A binder for this site has to satisfy two kinds of chemistry at once. The target, a response regulator from Devosiaceae (possibly a single domain of it), presents aromatic rings and methionines on its helices, with acidic side chains and a lysine close by. A nanobody must cover the greasy parts without shutting charged groups away from water or a partner. The structures here are models, and every verdict on binding is computed from them rather than measured.

Target sequence: MTKPNIFEGRRILVIEDDYWIMMDMINELQERGAEIVGPFPTVQKAVEMLEEGPDPDGAILDINVQGLRSYAVADVLKEKKIPFLFATGYDKSEVPAAYEDVPVFQKPVTATQIASVLIGG

Starting nanobody: QVQLVESGGGLAKPGGSLRLSCVATGTSIFIFMMGWYRQAPGKDRELVAEIFGESVTRYADSVKGRFTISRDDAKNAVYLQMSDLKSEDTAVYYCNIWAASSSSRSGRAEEYWGQGTRVTVSS

Computed backbone of the complex, before any changes:
Amino acid sequence: MTKPNIFEGRRILVIEDDYWIMMDMINELQERGAEIVGPFPTVQKAVEMLEEGPDPDGAILDINVQGLRSYAVADVLKEKKIPFLFATGYDKSEVPAAYEDVPVFQKPVTATQIASVLIGG
Amino acid sequence: QVQLVESGGGLAKPGGSLRLSCVATGTSIFIFMMGWYRQAPGKDRELVAEIFGESVTRYADSVKGRFTISRDDAKNAVYLQMSDLKSEDTAVYYCNIWAASSSSRSGRAEEYWGQGTRVTVSS
Repeated sequence: MTKPNIFEGRRILVIEDDYWIMMDMINELQERGAEIVGPFPTVQKAVEMLEEGPDPDGAILDINVQGLRSYAVADVLKEKKIPFLFATGYDKSEVPAAYEDVPVFQKPVTATQIASVLIGG
Repeated sequence: QVQLVESGGGLAKPGGSLRLSCVATGTSIFIFMMGWYRQAPGKDRELVAEIFGESVTRYADSVKGRFTISRDDAKNAVYLQMSDLKSEDTAVYYCNIWAASSSSRSGRAEEYWGQGTRVTVSS
């Protein structure tokens, strides 16, 4: 079990378009003190926010959103040096070599897994 | 299924104010984004303002400082407070929402548009 306020003071960007998965993830993060940036149901909206708004402290990317890969968001996050992870549905998805260093977790993603990436060890 | 009800349009004089409202109805819905677009005669539809979550907002440059978007999650409502209205604000204003419903098997977010409400600013 993670610390109760492990995400206190953290702005965490979320890309997710599934009602049940999103509600569970947001509740988990907010219970532990996070401020949610989003959630964003599309890749385009997330990219636009990252380019215009204040940077988040970390991000959780559904690897497929609305039938599109979330790699455009990942590229922006890498450029800005913002830590992030991919979440995937049924099976782990193979990612291009450019993202092989990015953690990939099968949904549902737990607060412990998120903290291991976004807070560090 | 999500349904949108818009209101608040009408006639205003330059320098005046109007408040647009849009209410989304449906069972067990989560609203990712609520926003307003507008379309003037002979022009393309353009973003006016949008809000994600509780406080992440975007505004068109032409309305910054004059228009304010807000949402009330208890009512599933979005509002556009328009102040210091100008003739170039004359347009049909459309509510736009991305929402997901727990009642759908997929449960994925979908985009919804209102029917539009007309705003006319003239002396």

Residues are numbered sequentially along each chain, not by an antibody scheme, and every swap is in the nanobody. At the start, F30 and F32 of CDR1 lie against the target's surface around M22 and P39. CDR2 faces the target's K45, E48, M49 and E52, while CDR3 makes backbone hydrogen bonds to the target's D17 and Y19. Each step modifies the best design so far, the incumbent, and is judged against it.

The first step, F30M, leaves predicted binding about the same. The CDR1 phenylalanine rests on the target's Y19, M22, M23 and P39, and methionine keeps all but P39. A flexible hydrophobic chain apparently serves about as well as the ring here. The starting design remains the incumbent.

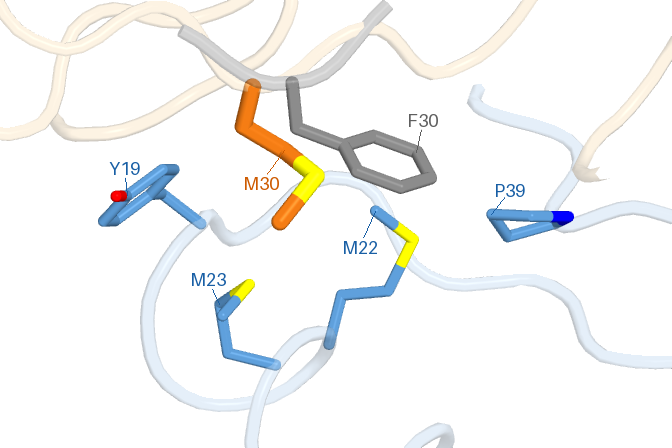
F30M beside target Y19, M22, M23 and P39, with the old side chain in gray, the new one in orange and target residues in blue. Here and below, any dashes link polar atoms that lie close in one sampled model; the text goes by what most predictions agree on, which may be fewer bonds.

F32K/S102V is predicted to impair binding severely. F32 had covered the target's E16, D17, M22, P39 and P41, and S102 in CDR3 had touched the target's Y19 and W20. The variant cannot be placed with confidence, so its contacts are unknown. Lysine might seem suited to the nearby acids, but it also brings a charge to a largely nonpolar patch. That is a plausible cost, though the valine could contribute too.

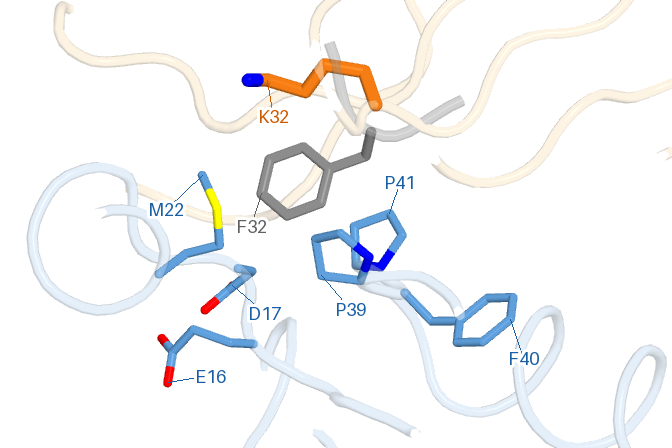
F32K, laid onto the earlier design's pose, with target E16, D17, M22, P39, F40 and P41.

With F30H, computed binding goes up. Histidine gives up the target's M22, M23 and P39, lies against Y19 and W20, and forms a hydrogen bond to Y19. Nearby, the binder's F32 trades target E16 and P39 for D18 and Y19. The likely advantage is a ring that can both meet aromatic neighbors and hydrogen bond, a pairing neither phenylalanine nor methionine offers. This design becomes the incumbent.

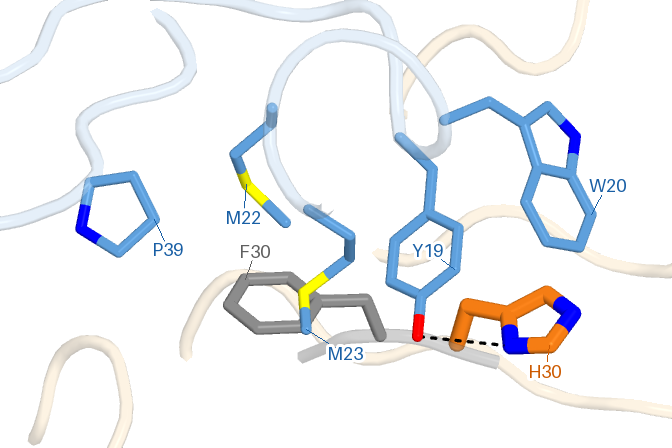
F30H with target Y19, W20, M22, M23 and P39.

R105S makes no appreciable difference in silico. Neither arginine nor serine at this CDR3 position holds a lasting contact with the target, so even removing a charge has little to act on. The incumbent keeps R105.

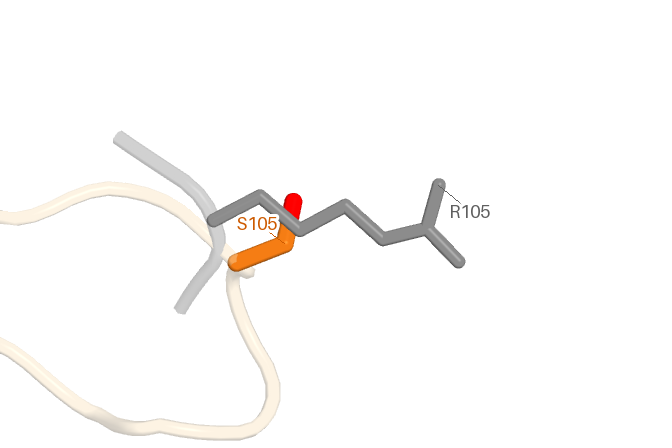
R105S, with no target residue close enough to be drawn.

A100V underperforms in silico. Alanine in CDR3 only grazes the target's Y19, whereas valine packs against it. The contacts do not explain the loss, but they show that more contact is not automatically a gain. The swap is dropped.

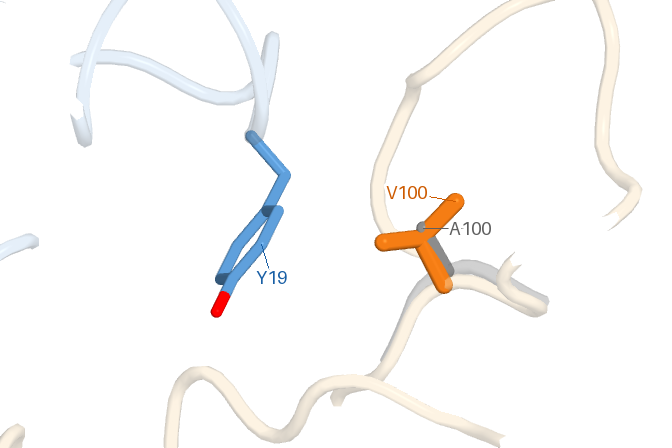
A100V next to target Y19.

Computed binding goes down with A109L. This CDR3 position keeps its backbone hydrogen bonds to the target's D17 and Q66, and the leucine side chain adds packing on D17, Y19, M22 and P41. However, the binder's H30 loses its packing on target Y19 and W20, and F32 loses target D17. Leucine reaches for surface that F32 already covers, so the two may crowd each other and unsettle CDR1. Alanine stays.

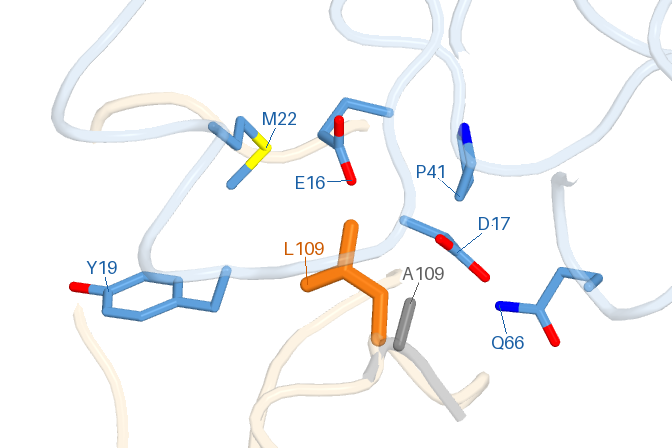
A109L with target E16, D17, Y19, M22, P41 and Q66.

The CDR2 step G53S/T57I/R58N underperforms by a wide margin in silico. G53 had only brushed the target's G38 and P39, and T57 its M49, but R58 had formed salt bridges with target E48 and E52. No reliable pose emerges for the variant. Neutral asparagine cannot replace those ion pairs, which makes it a suspect, although the extra bulk at 53 or 57 might also matter.

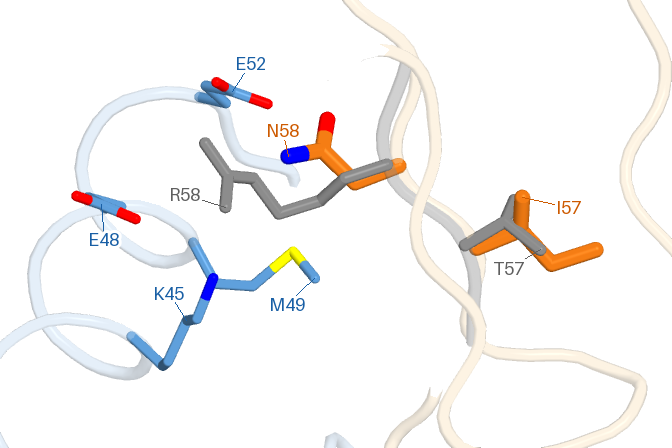
R58N and T57I, laid onto the earlier design's pose, with target K45, E48, M49 and E52.

H30N/F32A/V56G is predicted to impair binding greatly. All three swaps shrink side chains that were in use: H30 on the target's Y19 and W20, F32 on its D17, D18, Y19, M22 and P41, and V56 of CDR2 on its M49. Again the model finds no convincing placement. Too much packing may have been removed at once, and the effect cannot be divided among the swaps.

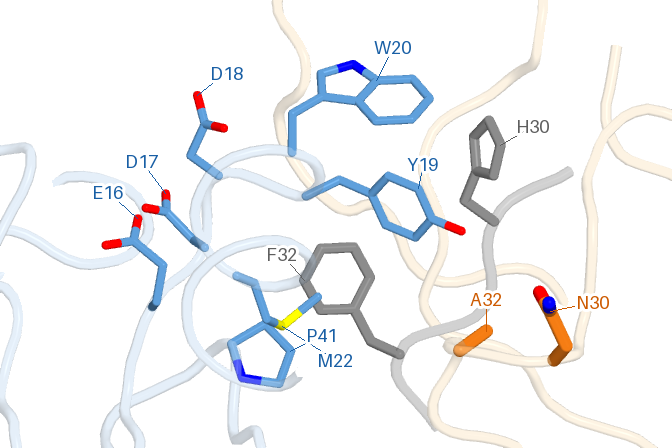
F32A and H30N with target E16, D17, D18, Y19, W20, M22 and P41.

With F32L/F52Y/R58K, computed binding goes down. Leucine at 32 holds the target's Y19 and M22 and picks up P39, but lets go of D17, D18 and P41. Tyrosine at 52, in CDR2, retains target G38 and F40 while losing K45 and M49. Lysine at 58 preserves both salt bridges but no longer touches target M49. Each swap looks conservative, yet together they thin the packing, which may account for the result. The F30H design is still the incumbent.

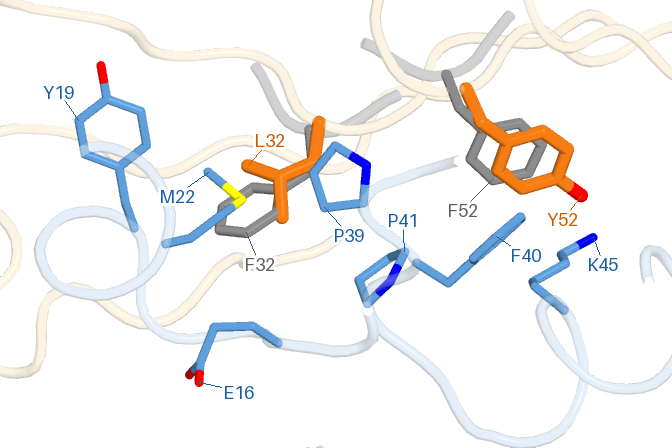
F32L and F52Y with target E16, Y19, M22, P39, F40, P41 and K45.

F32P/V56N/A109L outperforms the incumbent in silico. Proline at 32 touches only the target's Y19, and leucine at 109 packs on target D17, Y19 and M22 with its backbone hydrogen bonds intact. Asparagine at 56 leaves target M49 and hydrogen bonds to the backbone of I36 and G38. The whole pose shifts: the binder's M33 gains target M22, F52 gains target M23 and I26, and E50 escapes the like charge of target E48.

A109L was unfavorable alone, so its surroundings matter. One reading is that the compact proline frees room for leucine while asparagine secures the new pose, but no swap can be credited separately. All three are carried forward.

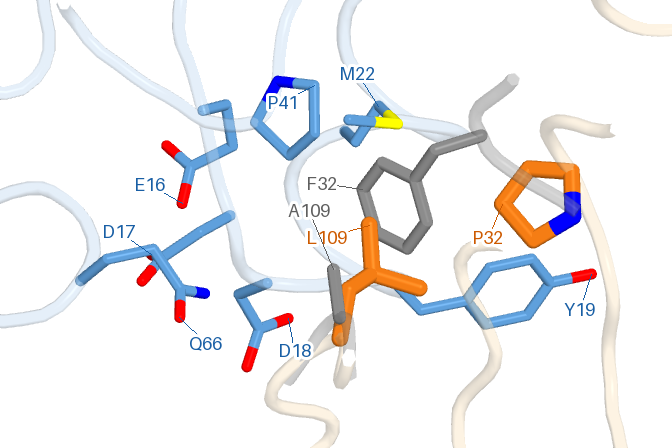
A109L and F32P with target E16, D17, D18, Y19, M22, P41 and Q66.

Computed binding falls steeply with F52Y/G107P. F52 had been seated on the target's M23, I26 and P39, and tyrosine sits on G38 and F40 instead. Proline at 107 in CDR3 keeps the backbone hydrogen bond to target Y19 and adds contact with W20, but H30 loses its packing on both rings. A hydroxyl may be unwelcome in the nonpolar seat at 52, or proline may constrain CDR3 awkwardly. Neither swap is kept.

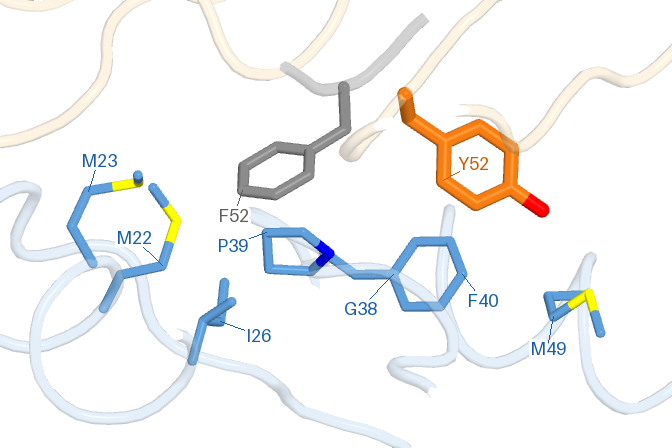
F52Y with target M22, M23, I26, G38, P39, F40 and M49.

F52Y/L109Q also underperforms heavily in silico. Tyrosine makes the same move to the target's G38 and F40. Glutamine preserves the backbone bonds at 109 but sets a polar amide against target Y19, M22 and P41. H30 again loses its packing on target Y19 and W20, and M33 loses target M22. The repeated displacement casts suspicion on tyrosine, though it has not been tested alone.

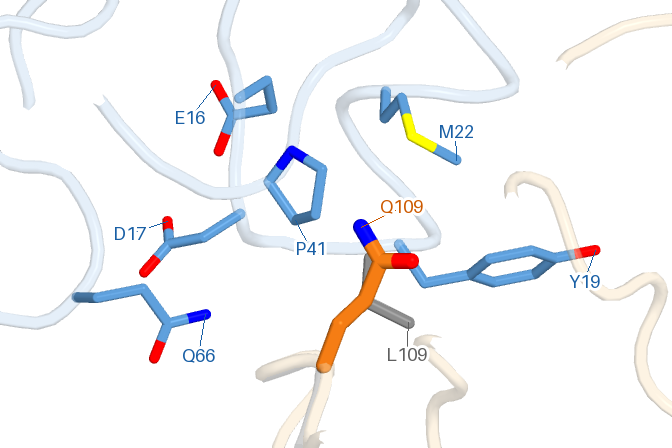
L109Q with target E16, D17, Y19, M22, P41 and Q66.

The reversion H30F is predicted to impair binding sharply. Phenylalanine leaves the target's W20 and returns to Y19, M22 and M23, and the pose moves. The binder's M33 loses target M22 and P41, and E50 is once more close to target E48. This single swap suggests that histidine helps hold the wider arrangement in place, so H30 stays.

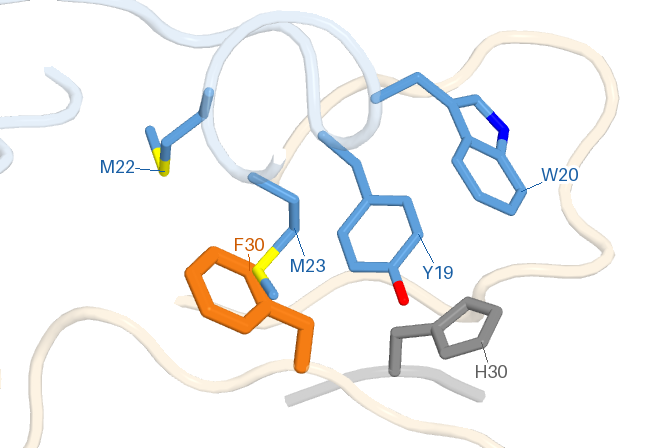
H30F with target Y19, W20, M22 and M23.

A100V/S102D is predicted to improve binding. In this pose alanine at 100 already packs on the target's Y19, and valine does likewise. Serine at 102 has no persistent contact, and aspartate just skims target W20. These small differences do not explain the gain. Since A100V was unfavorable earlier, either the new pose suits it or aspartate outweighs its cost. The pair joins the incumbent.

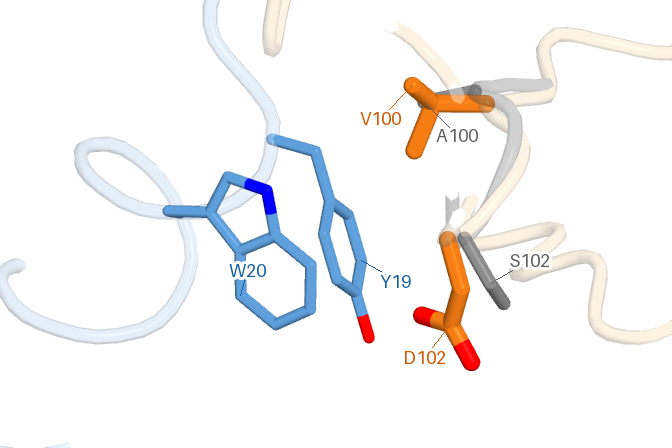
A100V and S102D with target Y19 and W20.

With H30F/M33W, computed binding drops a long way. Phenylalanine stays on the target's Y19 and W20 this time, but cannot make histidine's hydrogen bond to Y19. Tryptophan at 33 in CDR1 keeps target P39 and P41 and exchanges M22 for F40. Elsewhere, F52 loses target M23, and N56 loses its bond to the backbone of target I36. The bulky indole may dislodge CDR2, but H30F alone was already costly in the previous incumbent.

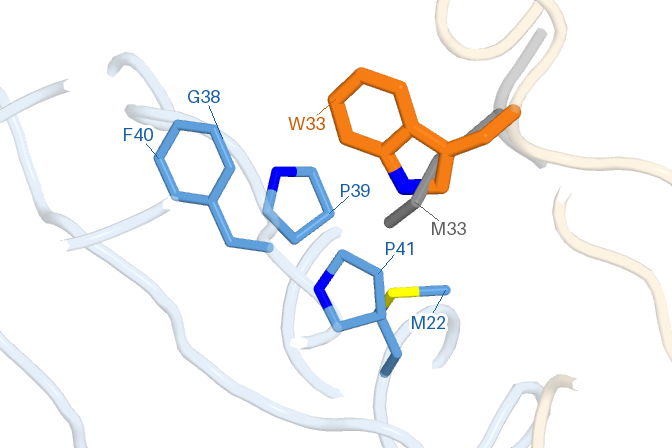
M33W with target M22, G38, P39, F40 and P41.

R58V/G107A/R108D underperforms badly in silico. Valine at 58 forfeits both the packing on the target's F40 and the salt bridge to its E52. Alanine at 107 keeps the backbone bond to target Y19. In CDR3, R108 had paired with target D17 and hydrogen bonded to Q66, whereas aspartate puts a negative charge beside target D17 and D18. Lost ion pairs and new repulsion are the likely causes, in unknown proportion, and the incumbent stands.

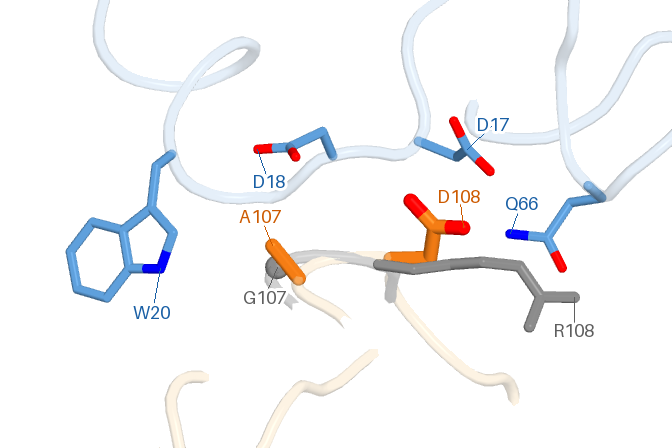
R108D and G107A with target D17, D18, W20 and Q66.

The best design overall carries F30H/F32P/V56N/A100V/S102D/A109L. Its interface is modeled with confidence, and it is predicted to bind far better than the start.

Final nanobody: QVQLVESGGGLAKPGGSLRLSCVATGTSIHIPMMGWYRQAPGKDRELVAEIFGESNTRYADSVKGRFTISRDDAKNAVYLQMSDLKSEDTAVYYCNIWAVSDSSRSGRLEEYWGQGTRVTVSS

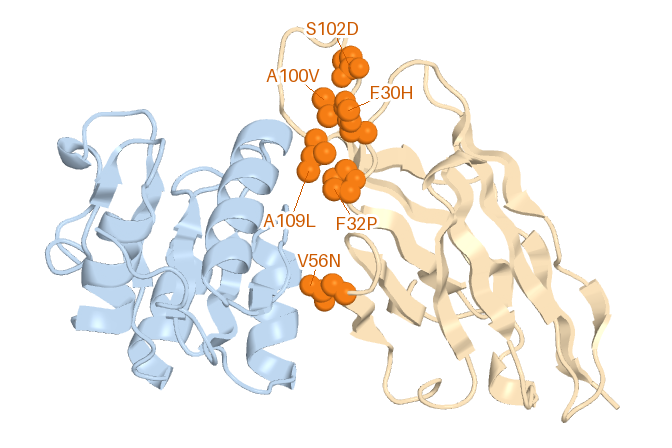
The whole final complex, with the target in pale blue, the binder in pale orange and the side chains that differ from the start as orange spheres.

The predictions favor a binder that surrounds the target's Y19. Histidine at 30 is the best-supported choice, meeting Y19 and W20 with a ring that can hydrogen bond. Compact P32, V100 and the backbone of G107 complete that setting. The target's nonpolar stretch of M22, M23, I26, P39 and P41 is covered by the binder's M33, F52, W98 and L109, with the leucine favored only in the company of P32 and N56.

Around this core, the models favor matched polar partners. The binder's N56 bonds to the target backbone at I36 and G38, and the backbone at 109 bonds to target D17 and Q66. Arginines at 58 and 108 pair with target E52 and D17, while the framework's Y37 and CDR2's E50 hold target K45.

The predictions argue against returning to phenylalanine at 30. On the weaker evidence of combined swaps, they also disfavor lysine at 32, tryptophan at 33, tyrosine at 52, glutamine at 109, a neutral residue at 58 and an acid at 108. Added bulk needs to be judged together with its neighbors, because the same swap can appear in a losing design and a winning one.